# Minibinder variants against the flagellar protein FlgN

The target is the flagellar protein FlgN from Nisaea.

Target sequence: MADVSIIDAFRESMIGLMKLLNEETELLKKREFKTLDRLQARKRQLAISFEKHQTEMRKHPEVLEMIPSDDRTALREIYNRFRCALSDNMLALRSSHDAAERVVSLIMESVRKQRGITADAIQSFGKTRTGYDAYTPLGQNVAAVTKSL

Starting binder sequence: MSEEQRQEYIETLEEALEIRKRLRASGGVTYRVMELQQSVVNELPEGDPFQELAKRPGPSQEEVDQAADLVDAIDDLIEAAEDLIEELEAE

Modelled complex:
């Protein structure tokens, strides 16, 4: 028999993962990439827990009709905050990717120029400009960029 | 290219590769959770109480698609960096 504790478990799984997502997002914004290793195993475990509890909610959606309307509204608000935390985290990941992409691209261009090799091999990864490019100084070199990684 | 410069490029690419692998691992998990969340909206029938809870205004599938594109872009860059390291080491 389905039981309202399914809702409690689902709510707690979102809160737990949301807290980690927010912590990771701040580390990404600060470019503290080595510190991310501390969070990786926990992130995977929290995501597995979320998937497990979402599956139980899918099996027993009727439990949502067993709780007061105010509690459903509160759960929807947590769900929406969780959705925002996921989006913010992905945006921070995209920004971090764009910075690293620039370093690799600069090295490839330097190697290509010195050898006369075209940049055909790297062409696909830079095809669509996404993310952030504000930290590129005029006349930069590879050494200056690599420090930001 | 001097030997010092070649070695400096290899070391820089290896550091960038380690950062990129971390981003890929993290991004894959976030993308999967986003995909799971959207699956409630996409796969459950209209009127299902969980589906109704999970609905949000705006284009959530676009966000999932953009996350998939990022994960793919990271994979492509990892491969390119690994290939370049191998090329530089073969000299």
């Amino acid at each position: 028999m389905a039981d309202v504790s399914i809702i409690d478990a689902f709510r707690e799984s979102m809160i737990g993962l949301m807290k980690l997502l927010n912590e990771e997002t701040e580390l990404l914004k600060k470019r503290e990439f080595k510190t991310l290793d501390r969070l990786q195993a926990r992130k995977r475990q929290l995501a597995i827990s979320f998937e497990k509890h979402q599956t139980e909610m899918r099996k027993h959606p009727e439990v949502l009709e067993m709780i007061p309307s105010d509690d459903r509204t509160a759960l929807r608000e947590i769900y929406n905050r969780f959705r925002c935390a996921l989006s913010d985290n992905m945006l921070a990941l995209r920004s971090s990717h764009d910075a690293a992409e620039r370093v690799v691209s600069l090295i490839m261009e330097s190697v290509r120029k010195q050898r006369g090799i075209t940049a055909d091999a790297i062409q696909s990864f830079g095809k669509t400009r996404t993310g952030y490019d504000a930290y590129t100084p005029l006349g930069q070199n590879v050494a200056a960029v690599t420090k930001s990684l | 290219m001097s030997e010092e410069q070649r070695q400096e490029y290899i070391e820089t690419l290896e550091e960038a590769l380690e950062i990129r692998k971390r981003l890929r691992a993290s991004g894959g998990v976030t993308y999967r959770v986003m995909e799971l969340q959207q699956s409630v909206v996409n796969e459950l029938p209209e009127g299902d109480p969980f589906q109704e809870l999970a609905k949000r205004p705006g284009p959530s599938q676009e966000e999932v698609d953009q996350a998939a594109d990022l994960v793919d872009a990271i994979d492509d860059l990892i491969e390119a960096a690994e290939d370049l390291i191998e090329e530089l080491e073969a000299e």

All structures and outcomes here are computed predictions, not measurements, and real binding may differ.

## 1. p.Arg22Leu

With p.Arg22Leu, the binder is predicted to bind about as well as the starting design, our initial reference. Arg22, in the binder's first helix, touches target Lys34 and forms a salt bridge with Asp37. Leucine instead nestles among target Phe33, Leu36, Asp37 and Gln40, while binder Leu23 loses Phe33. The new packing may simply offset those losses.

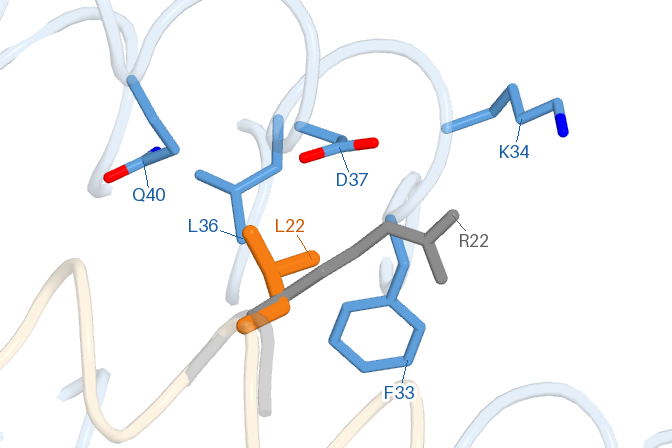
Close-up of p.Arg22Leu, with the old side chain gray, the new one orange, and target Phe33, Lys34, Leu36, Asp37 and Gln40 blue. The close-ups each come from a single predicted structure, whose polar contacts are dashed; a bond that most other predictions lack is treated as absent in the text.

## 2. p.Leu13Gln

The edit p.Leu13Gln leaves predicted binding about the same. Binder Leu13 rests against target Val104 and Ile107, whereas glutamine only grazes Val104 and Met108, and binder Tyr9 loses its hydrogen bond to target Ser110. An amide seems a poor match for this greasy patch, so the contacts do not explain the tolerance.

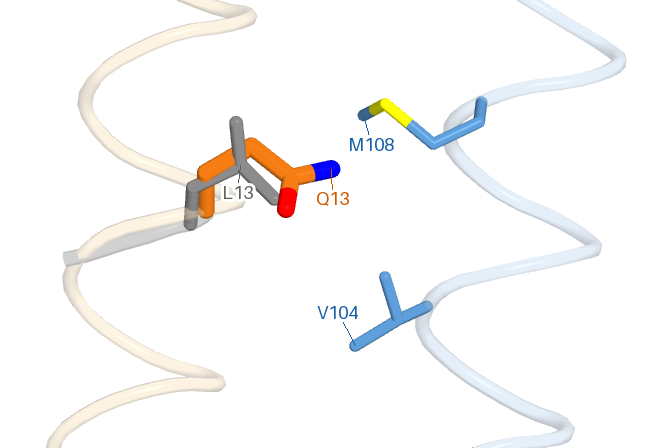
The p.Leu13Gln site beside target Val104 and Met108, with the old binder superimposed on the new pose.

## 3. p.Glu91Lys

Reversing a charge with p.Glu91Lys has little effect on predicted binding. The binder's terminal glutamate forms a salt bridge with target Arg115, and lysine puts a like charge there instead. A chain end is often mobile and well solvated, which could blunt both attraction and repulsion.

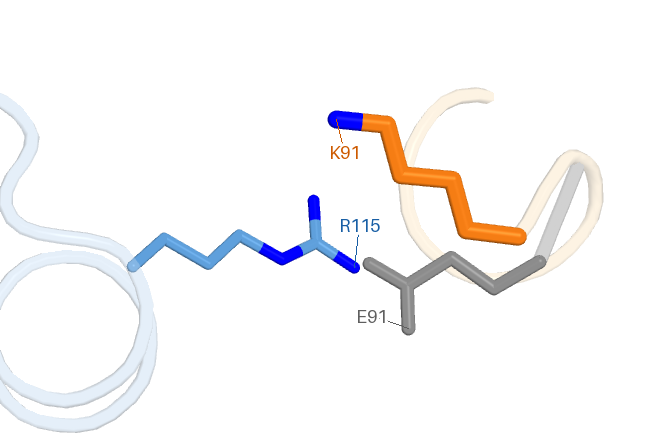
The p.Glu91Lys site with target Arg115.

## 4. p.Thr12Ile + p.Phe50Tyr

The variant p.Thr12Ile + p.Phe50Tyr is predicted to bind much like the reference. Isoleucine keeps threonine's contact with target Ile107 but loses Thr146. In the binder's second helix, tyrosine stays in phenylalanine's pocket among target Phe10, Gln54, Met57 and Arg58, exchanging Leu64 for Tyr79 and hydrogen bonding to Gln54. That bond may only repay the cost of desolvating a hydroxyl.

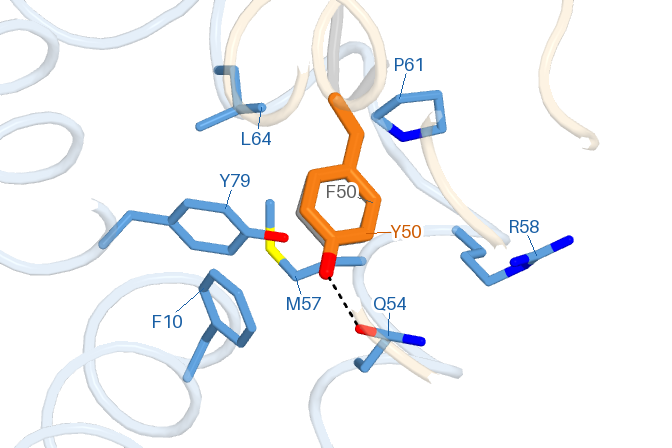
The p.Phe50Tyr site, surrounded by target residues including Phe10, Gln54, Met57, Arg58 and Tyr79.

## 5. p.Val33Ile + p.Lys55His

Predicted binding holds steady with p.Val33Ile + p.Lys55His. Isoleucine meets the same target residues as valine: Leu17, Ala47, Phe50, Phe82 and Leu86. This hydrophobic pocket apparently has room for another carbon. Binder Lys55 only brushes target Arg83 and histidine makes no lasting contact, so little changes there.

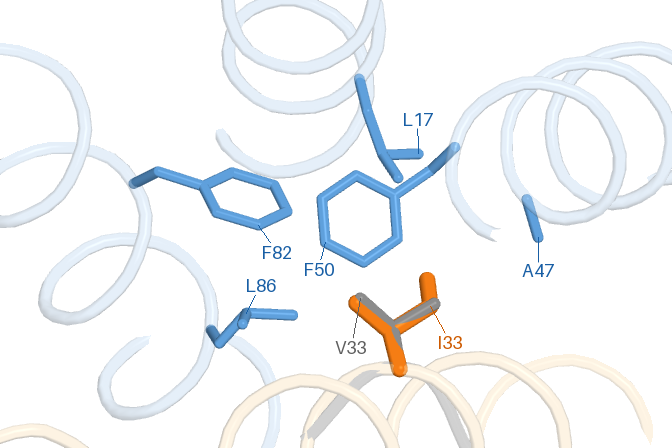
The p.Val33Ile site among target Leu17, Ala47, Phe50, Phe82 and Leu86.

## 6. p.Arg22Leu + p.Glu91Met

Together, p.Arg22Leu + p.Glu91Met are predicted to boost binding, and both carry forward into the new reference. Binder Leu22 again trades a salt bridge for packing around target Phe33 and Leu36. Met91 gives up the bridge to target Arg115 and hardly reaches it, while elsewhere binder Leu53 gains target Tyr79.

The leucine alone is neutral in variant 1, but the methionine is not tested alone, so the gain could come from it or from the combination. The contacts do not settle which.

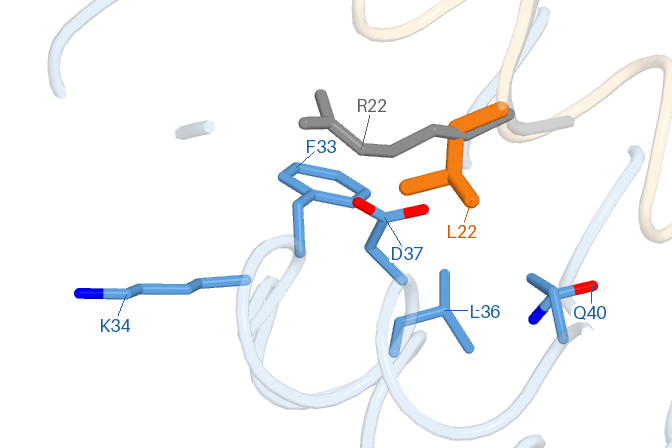
The p.Arg22Leu site with target Phe33, Lys34, Leu36, Asp37 and Gln40.

## 7. p.Glu43Thr

Against the updated reference, p.Glu43Thr is predicted to make little difference. At the end of the binder's first helix, a salt bridge to target Arg58 becomes a hydrogen bond, and binder Ser60 gains a hydrogen bond to target Arg83. A neutral polar partner seems sufficient for Arg58.

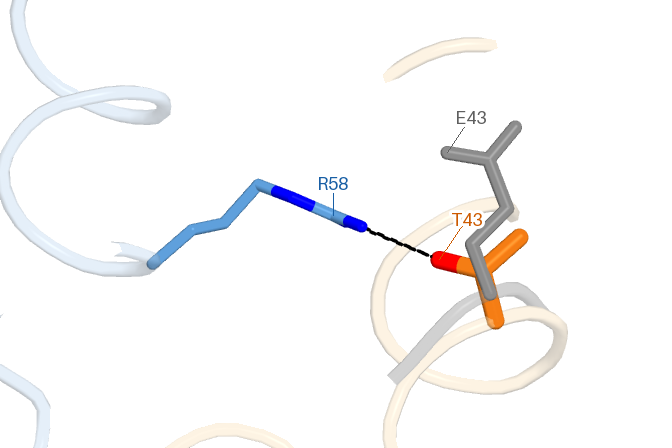
The p.Glu43Thr site next to target Arg58.

## 8. p.Thr30Trp

The p.Thr30Trp variant is predicted to bind far worse and is set aside. Thr30, in the binder's first helix, hydrogen bonds to target Lys43 and Asn89 while fitting against Leu86 and Met90. Tryptophan loses both bonds, though it makes one to the backbone of Leu86.

The disturbance spreads: binder Val33 loses target Leu17 and Ala47, and binder Met34 loses target Leu86. The bulky indole probably props the helix away from a surface where a small hydroxyl-bearing residue fits closely.

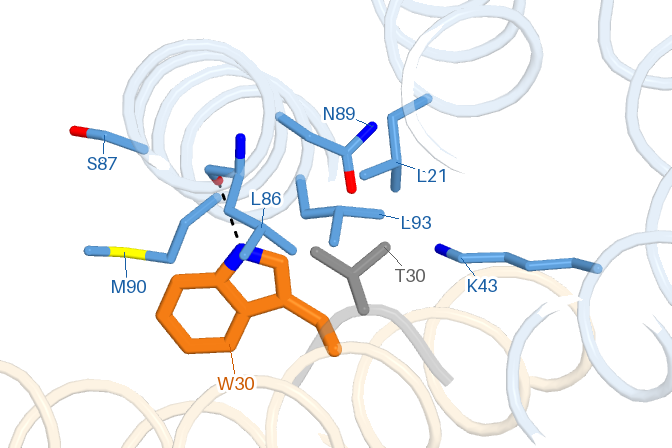
The p.Thr30Trp site amid target residues including Lys43, Leu86, Asn89 and Met90.

## 9. p.Tyr31Thr + p.Ala54Val

No clear shift in binding is predicted for p.Tyr31Thr + p.Ala54Val. Either residue at binder position 31 merely skims target Met90, and valine leans on target Tyr79 as alanine does. Nearby changes may cancel out: binder Gln37 picks up target Phe82, for example, while binder Leu53 lets go of Tyr79.

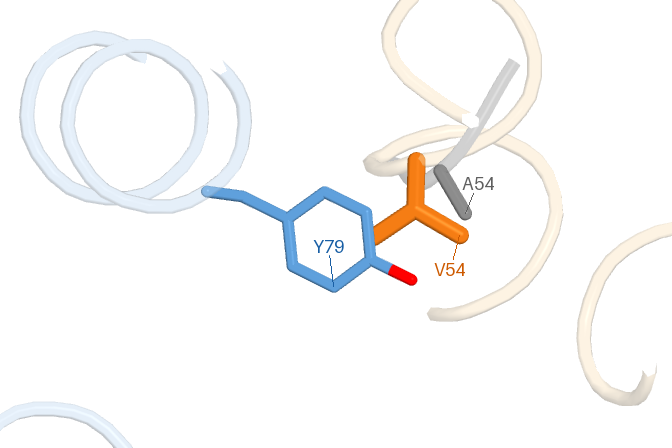
The p.Ala54Val site beside target Tyr79.

## 10. p.Leu36Lys

With p.Leu36Lys, predicted binding stays level. Lysine loses leucine's contact with target Phe50 but retains Glu51 and the backbone hydrogen bond to Gln54. The site borders both aromatic and acidic surface, which may let it accept a long, positively charged side chain.

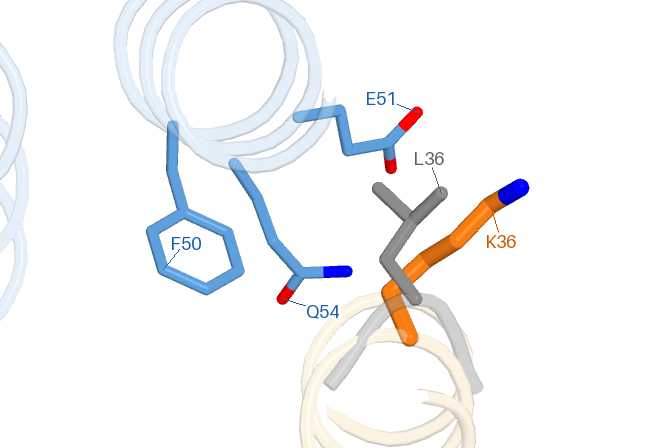
The p.Leu36Lys site with target Phe50, Glu51 and Gln54.

## 11. p.Val40Met

The edit p.Val40Met is predicted neither to boost nor to diminish binding appreciably. Valine touches target Gln54, and the longer methionine also reaches Arg58. Neighbouring binder Ser39 loses its hydrogen bond to that arginine, so one interaction may be replacing another.

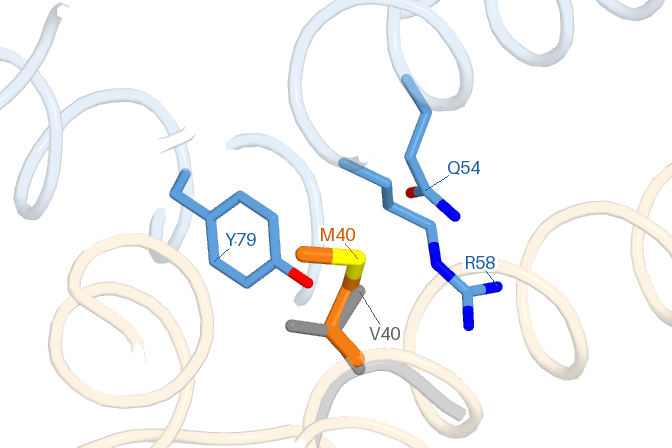
The p.Val40Met site near target Gln54, Arg58 and Tyr79.

## 12. p.Asp48Thr + p.Glu87Asp

A binder carrying p.Asp48Thr + p.Glu87Asp is predicted to roughly match the reference. Asp48, in a binder loop, touches target Pro61, and Glu87, in the third helix, forms salt bridges with target Arg112 and Arg115. Neither replacement holds a steady contact. These interactions may contribute little, or new packing of binder Gln37 against target Phe50 and Phe82 may compensate.

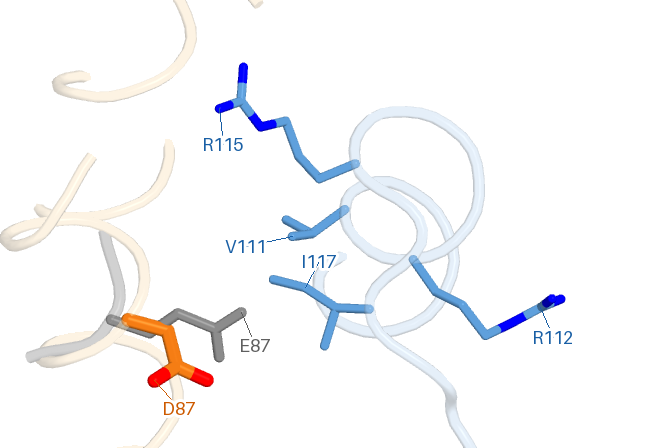
The p.Glu87Asp site with target Val111, Arg112, Arg115 and Ile117.

## 13. p.Glu52Gln

Predicted binding is essentially unchanged by p.Glu52Gln. In the binder's second helix, a glancing contact with target Arg76 becomes a hydrogen bond involving the backbone. Such a bond probably competes with water and adds little.

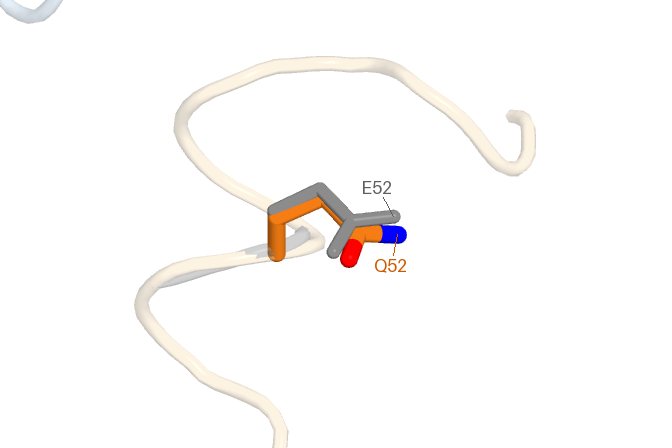
Close-up of p.Glu52Gln, with no target residue near enough to be drawn.

## 14. p.Pro57Tyr

With p.Pro57Tyr, the binder is predicted to bind better, and this variant becomes the reference. Proline, in the second helix, makes no sustained target contact, whereas tyrosine lies against target Arg76 and Tyr79. An aromatic ring suits both a guanidinium group and another ring, making the added surface a plausible cause.

Removing proline may also let the helix settle differently. Binder Gln37 gains target Phe50 and Phe82, for instance, while binder Met34 loses target Met90.

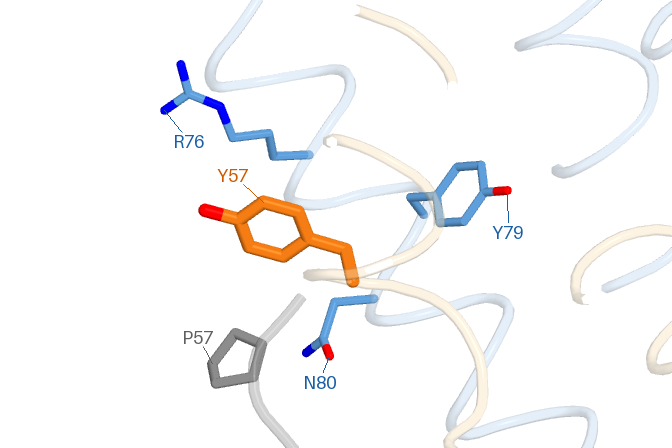
The p.Pro57Tyr site with target Arg76, Tyr79 and Asn80, the old binder overlaid on the new pose.

## 15. p.Val29Gln + p.Ala73Lys

The pair p.Val29Gln + p.Ala73Lys leaves predicted binding roughly where it is. Glutamine keeps valine's contact with target Lys43 and adds Arg44. Lysine loses alanine's contact with target His97 and sits near positively charged Arg94, which gains a salt bridge to binder Asp69. These effects may balance.

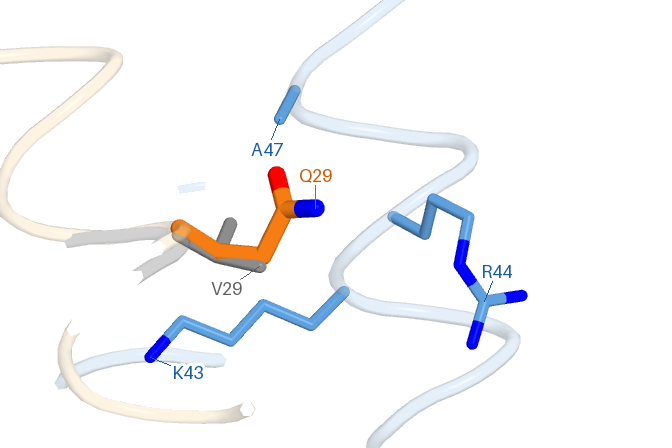
The p.Val29Gln site beside target Lys43, Arg44 and Ala47.

## 16. p.Arg20Ser

The edit p.Arg20Ser is predicted to boost binding and is kept. Arg20, in the binder's first helix, rests on target Ala100, which serine scarcely reaches. No new contact explains the gain. Perhaps a long, charged side chain is costly to accommodate against this largely nonpolar stretch.

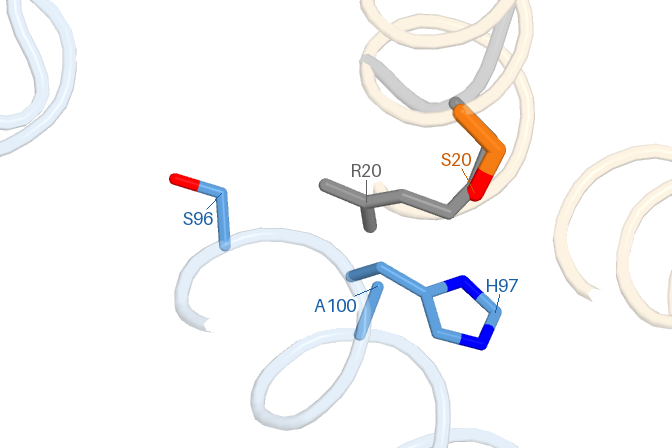
The p.Arg20Ser site with target Ser96, His97 and Ala100.

## What FlgN wants from a binder

The best design is variant 16, carrying p.Arg20Ser + p.Arg22Leu + p.Pro57Tyr + p.Glu91Met. It is predicted to bind far better than the start, and its interface is modelled with confidence.

Final binder sequence: MSEEQRQEYIETLEEALEISKLLRASGGVTYRVMELQQSVVNELPEGDPFQELAKRYGPSQEEVDQAADLVDAIDDLIEAAEDLIEELEAM

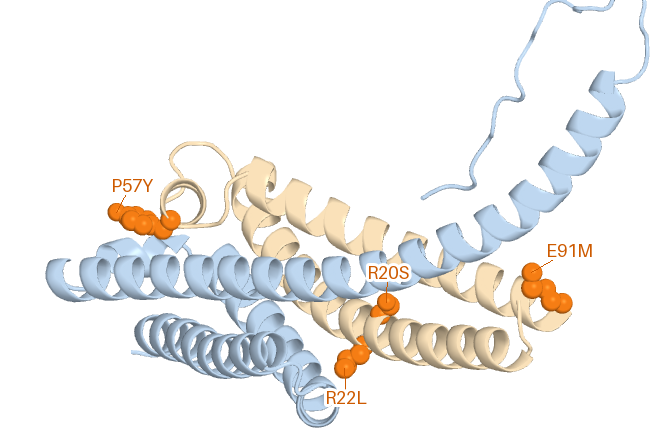
The whole final complex, with the target pale blue, the binder pale orange and side chains that differ from the start as orange spheres.

The predictions favor a long, largely hydrophobic interface around a snug polar centre. There, binder Ser26 and Thr30 hydrogen bond to target Lys43, and to Glu24 and Asn89 respectively. Valine or isoleucine at binder position 33 fills the adjoining pocket, and phenylalanine or tyrosine at 50 fills the one by target Phe10. Binder Tyr9, Leu70, Leu77 and Leu84 line the target helix from Leu93 to Val111, although no edit tests them.

At the margins, the predictions favor tyrosine at binder position 57, against target Arg76 and Tyr79, and a small serine over arginine at 20. Leucine at 22 and methionine at 91 are supported only as a pair. The salt bridges from binder positions 43, 87 and 91 appear dispensable, and an extra hydrogen bond does not guarantee a predicted gain. The clearest thing to avoid is a bulky residue such as tryptophan at binder position 30, where the models favor the small, hydrogen-bonding threonine.